# Editing an antibody against the caspase-10 death effector domain

The surface covered by this antibody lies on a death effector domain of human caspase-10, where helices and adjoining loops present hydrophobic side chains among polar and charged ones. The binder was an Fv, a pair of heavy-chain and light-chain variable domains. All structures and outcomes here were predicted by computation, and none was checked by experiment.

Target sequence: SFREKLLIIDSNLGVQDVENLKFLCIGLVPNKKLEKSSSASDVFEHLLAEDLLSEEDPFFLAELLYIIRQKKLLQHLNC

Starting design: VH: QVELVQSGAEVKKPGESLKISCKGSGYTFTRYWIGWVRQAPGKGLEWMGIIHPGESVTRYSPSFQGQVTISADKSISTAYLQWSSLKASDTAMYYCARALPLPRRFYFDYWGQGTLVTVSS VL: DIALTQPASVSGSPGQSITISCTGTSSDDGVLQYVSWYQQHPGKAPKLMIYEVSERPSGVSNRFSGSKSGNTASLTISGLQAEDEADYYCSSFILGKQMSVFGGGTKLTVL

A model of the two together, with the target as the first chain:
Amino acid sequence: SFREKLLIIDSNLGVQDVENLKFLCIGLVPNKKLEKSSSASDVFEHLLAEDLLSEEDPFFLAELLYIIRQKKLLQHLNC
Amino acid sequence: QVELVQSGAEVKKPGESLKISCKGSGYTFTRYWIGWVRQAPGKGLEWMGIIHPGESVTRYSPSFQGQVTISADKSISTAYLQWSSLKASDTAMYYCARALPLPRRFYFDYWGQGTLVTVSS
Amino acid sequence: DIALTQPASVSGSPGQSITISCTGTSSDDGVLQYVSWYQQHPGKAPKLMIYEVSERPSGVSNRFSGSKSGNTASLTISGLQAEDEADYYCSSFILGKQMSVFGGGTKLTVL
């Protein structure tokens, strides 16, 4: 399922990757929510809630993964 | 139509405080980062830091951390650069500039006209 | 310690092409992932000429082009004109440090 693919992506991201994702989301996800996020999965849930991510529209997450130099993880997204 | 208008030139003495401003218009102020850039006379551009006025998030270059304060008042679409105690080495032109809100857009598309700050005894 | 190194000056004659280089001092291959270039005439604010390595903002002449190879970004100006005489700065955002750096700047002289 799509949520299982997001978990696989999360498992391949480290602490610095999560901090980079949080920084890149400033202004798109409320900063209070970003400050409370400790995993990539937390960030992904906020992206889903803000309609910035869905199975049919993963391109924003794909862009984030590219920017943090994790382009190998794009294979898990339909793009 | 996008415009960043900075406060006027300042002549100050060492030890004095100063707050200069950058007012944005023609766009949604709270959605874009504002950065501050220093240029000492005859020298190059130095990135000082950025602020996201909508989220009140600020980041500084290590060279300027603790040396200046970057802030914003979103109700009047204005960003600020502030010193508590000026030094002669603070003599420079100071620019504000707008950065785009989306990822990988950490470049400055519109610039203010600059504020010349002269600090001398 | 991350810096962007540019030549101090370059020169060319009207109609020629010139290239200004911008080299990262770090072996981190992400340092030049998204490079921008700014033009600054004397007494004026900088103007964005190139973003995202090779993209031109609306209103910037197609005589200006950008590229990157390895740890070096390049700004190329073709059909050099007197009005191109200015200082040019590269810049890049360093994501892991959440800051940008500027190169030292290059003075372009048109002879």

Residues are numbered sequentially along each chain, not by an antibody convention. Each trial was made on, and compared with, the best design so far, called the working design.

## Trial 1: heavy-chain His52 to Trp; light-chain Asp29 to Glu and Gly96 to Leu

The predicted binding outlook for these edits was strongly negative. Heavy-chain Trp52 covered target Ile26 and Gly27, as histidine had, and light-chain Leu96 settled against target Gln16. Light-chain Glu29 kept the aspartate's charge but lost its salt bridge to target Arg69. The bulky tryptophan may have disturbed its neighbours, since heavy-chain Trp33 left target Phe23, but no single edit could be blamed.

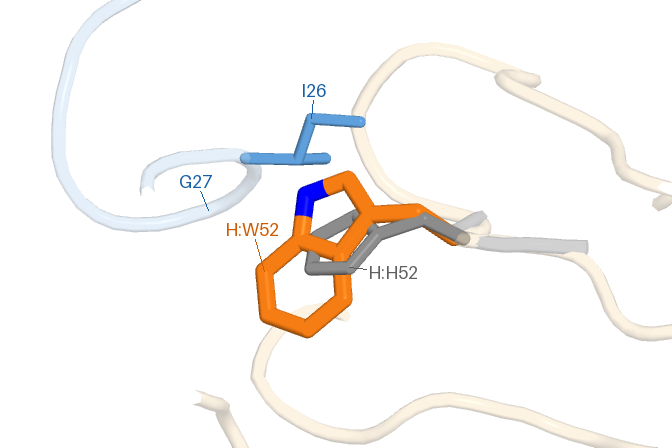
Heavy-chain His52 to Trp beside target Ile26 and Gly27, with the old side chain gray, the new one orange and target residues blue. The close-ups each come from a single predicted structure, whose polar contacts are dashed; the text counts only contacts that most of the models share.

## Trial 2: heavy-chain Arg104 to Phe

The Arg104 to Phe variant, set against the working design, was a weaker predicted binder. In the third heavy-chain loop, phenylalanine still lay against target Glu63 and Ile67 but could not replace arginine's salt bridge to Glu63. Heavy-chain Pro103 also left target Phe60 and Leu64, so both charge and loop placement may have mattered.

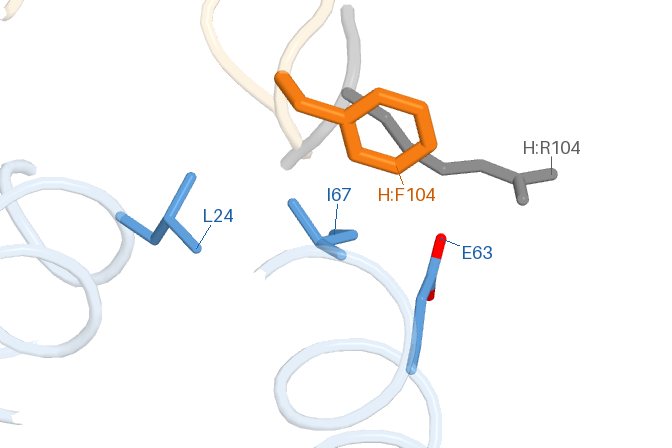
Heavy-chain Arg104 to Phe, with target Leu24, Glu63 and Ile67.

## Trial 3: heavy-chain Glu55 to Arg; light-chain Asp29 to Val and Gln98 to Phe

Relative to the working design, these edits made the modelled interaction far weaker. Heavy-chain Glu55 had hydrogen-bonded to the backbone of target Asn31, light-chain Asp29 had paired with target Arg69, and light-chain Gln98 had rested on target Phe23. The variant could not be placed reliably, leaving its contacts unknown.

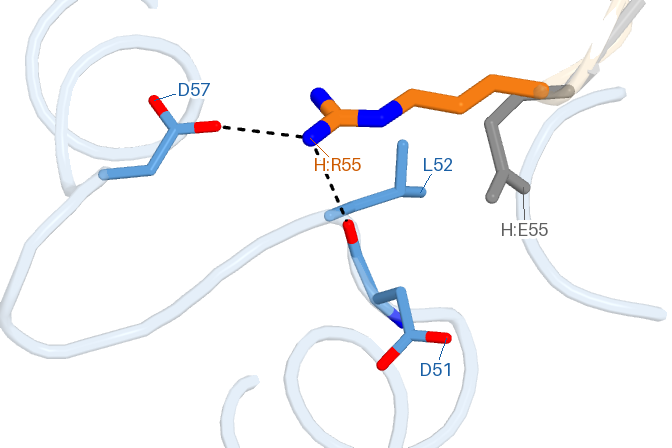
Heavy-chain Glu55 to Arg, with the old binder overlaid on the new pose near target Asp51, Leu52 and Asp57.

## Trial 4: heavy-chain Arg104 to Met; light-chain Asp28 to Trp and Gln33 to Tyr

The computed outlook for this combination was strongly negative. Heavy-chain Met104 spread across target Leu24, Phe60, Glu63, Leu64 and Ile67, and light-chain Tyr33 added packing against target Tyr66 and Ile67. However, the salt bridges from heavy-chain Arg104 to target Glu63 and from light-chain Asp28 to target Arg69 disappeared. The extra hydrophobic contact apparently did not compensate.

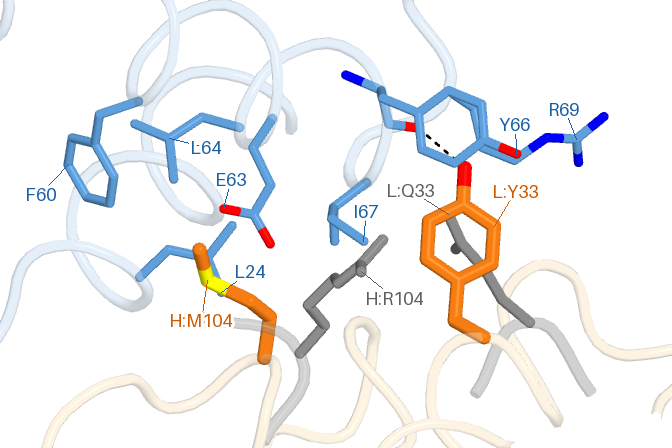
Heavy-chain Arg104 to Met and light-chain Gln33 to Tyr, with target residues including Glu63, Tyr66 and Ile67.

## Trial 5: heavy-chain Val57 to Tyr and Arg104 to Gln; light-chain Leu95 to Gln

This variant was predicted to bind far more weakly than the working design. The antibody shifted, heavy-chain Tyr57 exchanged target Asn31 for Phe23, and heavy-chain Gln104 found no lasting partner. Light-chain Leu95 had nestled against target Asn20, Leu24 and Ile68, whereas glutamine hydrogen-bonded to target Arg69 and the Ile67 backbone. A polar amide probably suited leucine's largely nonpolar site poorly.

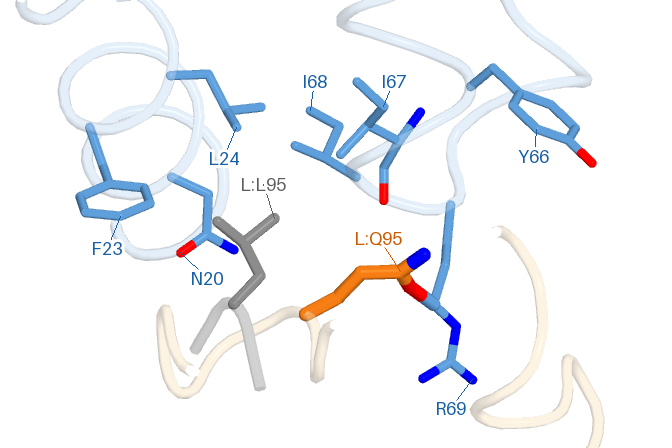
Light-chain Leu95 to Gln, with target residues including Leu24, Ile67, Ile68 and Arg69.

## Trial 6: heavy-chain Phe106 to Ser; light-chain Tyr34 to Val and Leu95 to Tyr

Together these edits made the predicted interaction far weaker. Shrinking heavy-chain Phe106 removed its packing against target Phe23 and Leu24, and shrinking light-chain Tyr34 removed its contact with target Ile67. Light-chain Tyr95 kept target Leu24 but traded Asn20 and Ile68 for Ile67. Lost aromatic cover was a plausible cause.

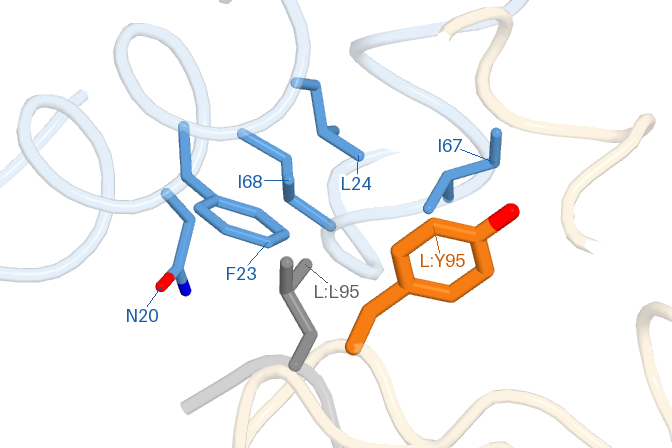
Light-chain Leu95 to Tyr, with target Asn20, Phe23, Leu24, Ile67 and Ile68.

## Trial 7: light-chain Gln98 to Ile

For Gln98 to Ile, the predicted binding outlook was strongly negative. Both side chains met target Phe23 from the third light-chain loop, so that contact did not explain the result. The cost may have been indirect: heavy-chain Phe106 lost target Phe23, and heavy-chain Arg104 lost its salt bridge to target Glu63 and its packing against Ile67.

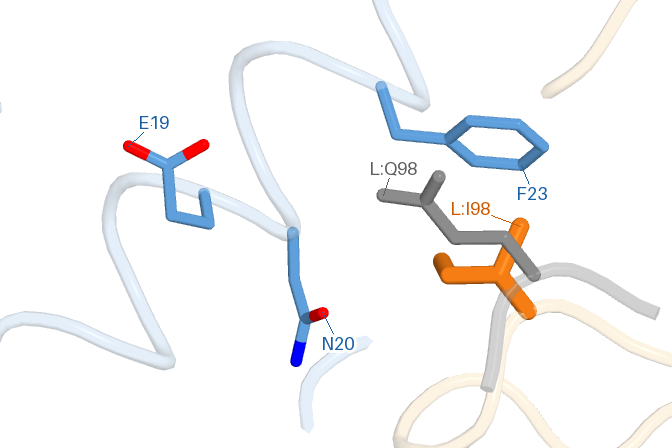
Light-chain Gln98 to Ile, with target Glu19, Asn20 and Phe23.

## Trial 8: light-chain Gly96 to His

The Gly96 to His variant was predicted to bind about as well as the working design and was not kept. Like glycine, histidine only grazed target Gln16 and Asn20, so the added ring apparently offered little.

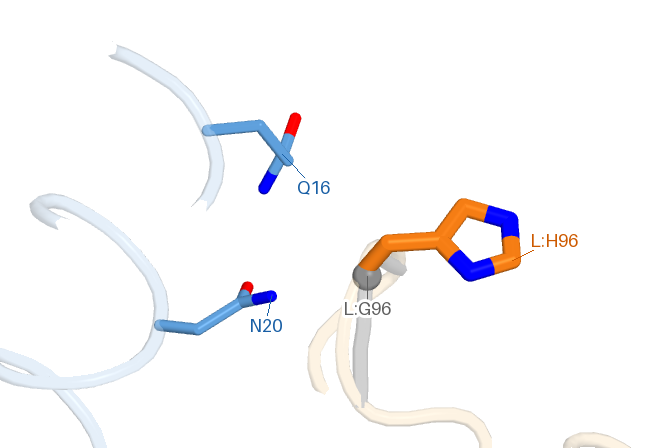
Light-chain Gly96 to His, with target Gln16 and Asn20.

## Trial 9: heavy-chain Arg104 to Met; light-chain Gly30 to Glu and Gln98 to Asn

Relative to the working design, these edits made the computed interaction far weaker. Light-chain Glu30 gained a salt bridge to target Arg69, and light-chain Asn98 stayed on target Phe23. Heavy-chain Met104, however, held neither target Glu63 nor Ile67, and neighbouring Pro103 left target Phe60 and Leu64. Those losses may have outweighed the new charge pair.

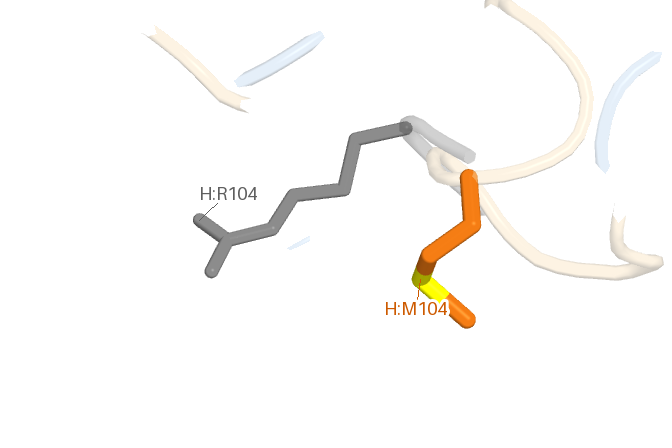
Heavy-chain Arg104 to Met, with the old binder overlaid on the new pose and no target residue near enough to show.

## Trial 10: heavy-chain His52 to Phe; light-chain Gly30 to Glu and Gln33 to Glu

The predicted outlook here was neutral, and the starting sequence remained the working design. Heavy-chain Phe52 preserved histidine's contacts with target Ile26 and Gly27. Both light-chain glutamates merely brushed target Arg69, and Glu33 gave up glutamine's hydrogen bonds to the backbone of target Tyr66 and Ile67 without evident net cost.

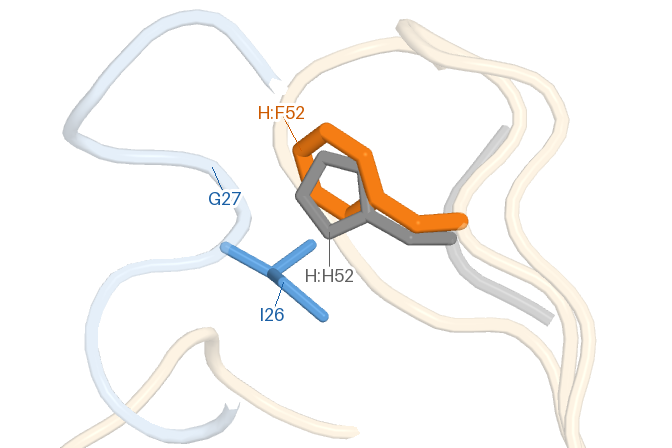
Heavy-chain His52 to Phe, with target Ile26 and Gly27.

## Trial 11: heavy-chain Leu102 to Pro and Phe108 to Tyr; light-chain Gly96 to Asn

This variant was a slightly stronger predicted binder and became the working design. Heavy-chain Pro102 reached target Leu24, where leucine had made no stable contact, while heavy-chain position 108 stayed off the target. Light-chain Asn96 turned glycine's marginal contacts into packing against target Gln16 and a hydrogen bond to Asn20. An amide suits such polar partners, although the gain could not be assigned to one edit.

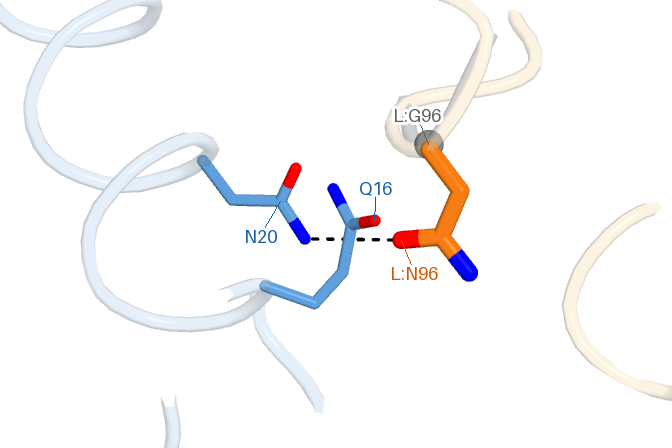
Light-chain Gly96 to Asn, with target Gln16 and Asn20.

## Trial 12: heavy-chain His52 to Tyr and Glu55 to Asp; light-chain Gln33 to Asp

These edits made the modelled interaction neither stronger nor weaker and were not kept. Heavy-chain Tyr52 retained target Ile26 and Gly27, but the shorter heavy-chain Asp55 lost target Ile26 and the hydrogen bond to Asn31. Light-chain Asp33 formed a salt bridge with target Arg69 while heavy-chain Arg104 lost its own with target Glu63, so gains and losses may have cancelled.

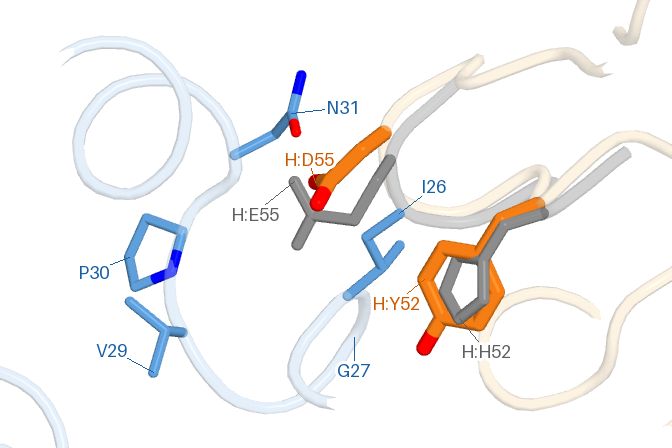
Heavy-chain Glu55 to Asp and His52 to Tyr, with target residues including Ile26, Gly27 and Asn31.

## Trial 13: heavy-chain Ser56 to Gly; light-chain Gly30 to Glu and Tyr34 to Phe

The predicted binding outlook was slightly positive, and all three edits entered the working design. Light-chain Phe34 pressed against target Ile67, which tyrosine had by then only skimmed. Heavy-chain position 56 stayed out of contact, and light-chain position 30 still hardly reached target Arg69. Closer hydrophobic packing was a possible explanation, but it was not isolated.

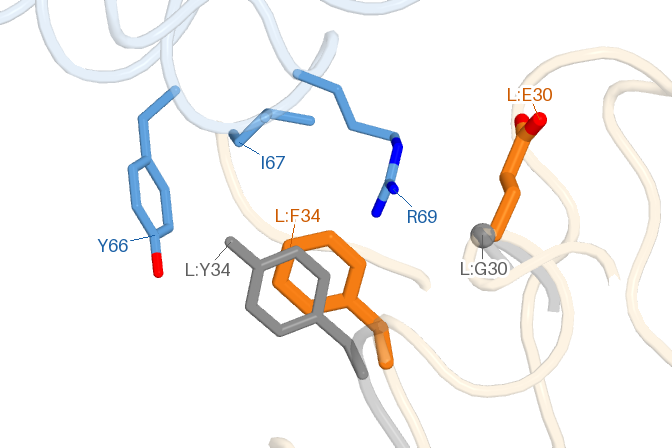
Light-chain Tyr34 to Phe and Gly30 to Glu, with target Tyr66, Ile67 and Arg69.

## Trial 14: heavy-chain His52 to Leu, Glu55 to Tyr and Arg105 to Phe

Set against the working design, this variant was an equivalent predicted binder and was not adopted. Heavy-chain Leu52 kept only target Ile26, while heavy-chain Tyr55 hydrogen-bonded to the target backbone at Gly27 instead of Asn31. Heavy-chain Phe105 reached target Phe23 and Leu24, unlike arginine, but heavy-chain Trp33 lost Phe23, perhaps offsetting that gain.

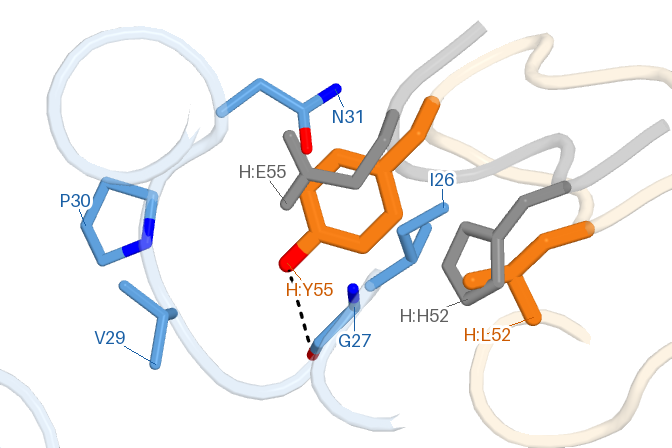
Heavy-chain Glu55 to Tyr and His52 to Leu, with target residues including Ile26, Gly27 and Asn31.

## Trial 15: heavy-chain Pro103 to Lys; light-chain Asp29 to Tyr and Phe34 to Val

Relative to the working design, these edits probably made the predicted interaction weaker. Heavy-chain Pro103 had fitted against target Phe60, Glu63 and Ile67, whereas lysine scarcely met Glu63 and Ile67. Light-chain Tyr29 lost the salt bridge to target Arg69, and light-chain Val34 appeared too short to reach target Ile67.

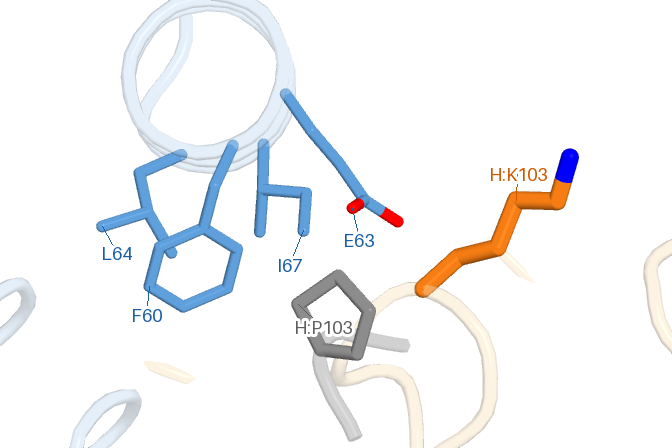
Heavy-chain Pro103 to Lys, with target Phe60, Glu63, Leu64 and Ile67.

## Trial 16: light-chain Asp29 to Tyr

For Asp29 to Tyr alone, the computed binding outlook was neutral, and aspartate was retained. Tyrosine lay against target Arg69 while light-chain Glu30 took over the salt bridge. The probable loss in trial 15 therefore seemed to involve its other edits.

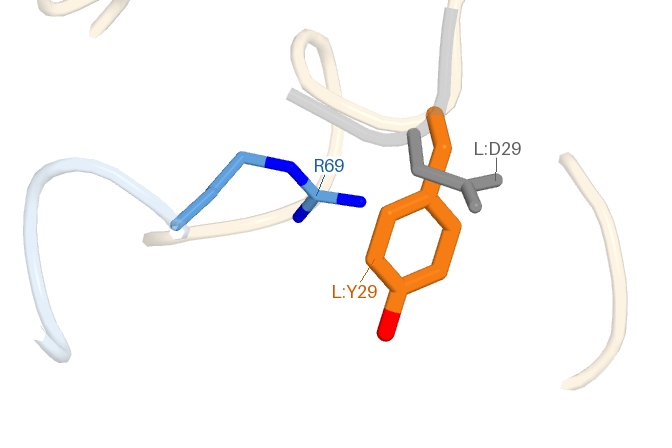
Light-chain Asp29 to Tyr, with target Arg69.

## Trial 17: heavy-chain Arg105 to Pro

The Arg105 to Pro variant was a stronger predicted binder and became the working design. Arginine had made no lasting contact, whereas proline rested on target Phe23. Heavy-chain Ile50, Pro103 and Arg104 also gained contact with target Phe23, Leu64 and Ile67, respectively. Proline offers a nonpolar ring and restricts the backbone, so it may have both covered Phe23 and steadied the loop.

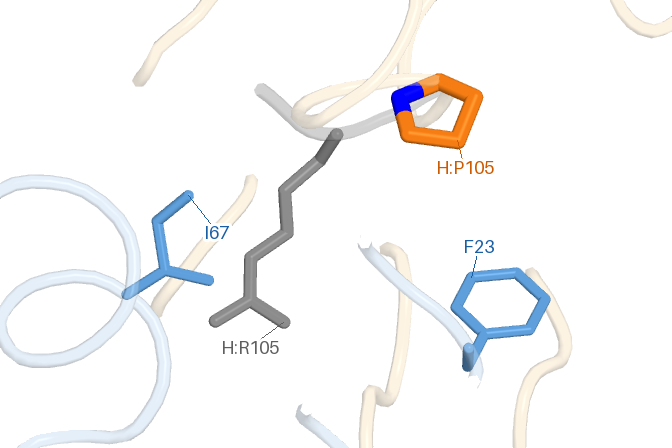
Heavy-chain Arg105 to Pro, with target Phe23 and Ile67.

## Trial 18: heavy-chain Ile50 to Trp

Ile50 to Trp made the predicted interaction neither stronger nor weaker and was not kept. Both side chains met target Phe23 from the second heavy-chain loop, suggesting that isoleucine already supplied enough nonpolar surface.

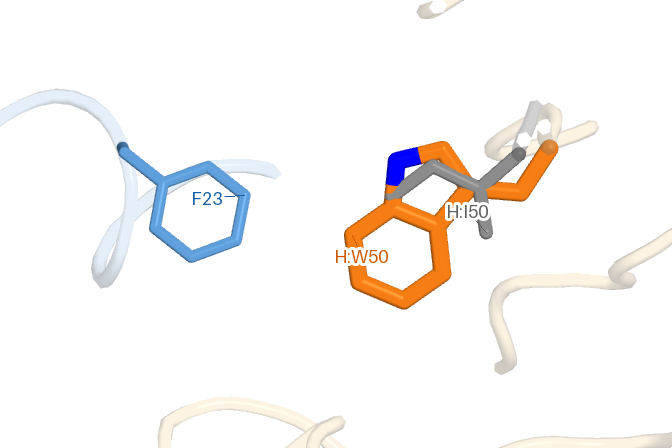
Heavy-chain Ile50 to Trp, with target Phe23.

## Trial 19: light-chain Phe34 to Tyr

The predicted binding outlook for Phe34 to Tyr was neutral, so phenylalanine stayed. Tyrosine kept the packing against target Ile67 and hydrogen-bonded to its backbone, while light-chain Gln33 lost its own bond there. The ring apparently mattered more than the hydroxyl, a further reason not to credit phenylalanine alone for trial 13.

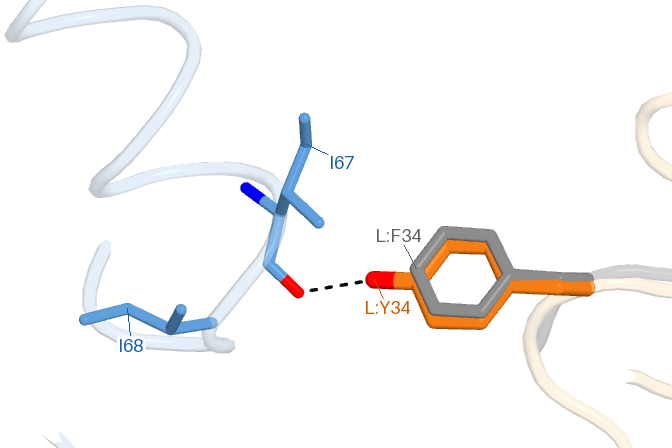
Light-chain Phe34 to Tyr, with target Ile67 and Ile68.

## The final design and what the target wants

The best design was that of trial 17, predicted to bind far better than the start. It carried heavy-chain Ser56 to Gly, Leu102 to Pro, Arg105 to Pro and Phe108 to Tyr, with light-chain Gly30 to Glu, Tyr34 to Phe and Gly96 to Asn. Its interface was modelled with confidence.

Final design: VH: QVELVQSGAEVKKPGESLKISCKGSGYTFTRYWIGWVRQAPGKGLEWMGIIHPGEGVTRYSPSFQGQVTISADKSISTAYLQWSSLKASDTAMYYCARALPPPRPFYYDYWGQGTLVTVSS VL: DIALTQPASVSGSPGQSITISCTGTSSDDEVLQFVSWYQQHPGKAPKLMIYEVSERPSGVSNRFSGSKSGNTASLTISGLQAEDEADYYCSSFILNKQMSVFGGGTKLTVL

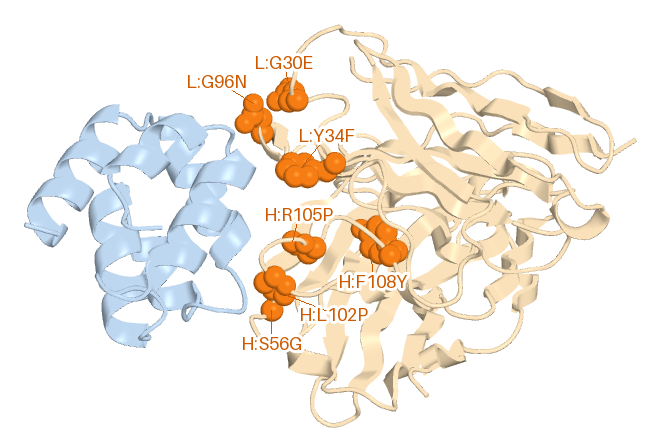
The final complex, with the target pale blue, the binder pale orange and side chains that differ from the start as orange spheres.

The predictions favored nonpolar cover over target Phe23, Leu24, Ile26, Leu28, Phe60, Leu64 and Ile67. Heavy-chain Pro102, Pro103, Pro105 and Phe106 supplied much of it, with Pro105 the only edit shown to help by itself. Heavy-chain Trp33, Ile50 and Val57 extended that cover, as did light-chain Phe93, Leu95 and either Phe or Tyr at position 34.

Around this core, the predictions favored heavy-chain Arg104 near target Glu63, light-chain Gln98 beside target Phe23 and, more tentatively, light-chain Asn96 facing target Asn20. There was more freedom at heavy-chain positions 50, 52 and 55, and in which light-chain acid paired with target Arg69.

The clearest edits to avoid were heavy-chain Arg104 to Phe and light-chain Gln98 to Ile, each unfavorable alone. Every other replacement of heavy-chain Arg104 also came with weaker predicted binding, as did replacing light-chain Leu95 or removing the rings at heavy-chain 106 and light-chain 34, although that evidence came only from combined edits.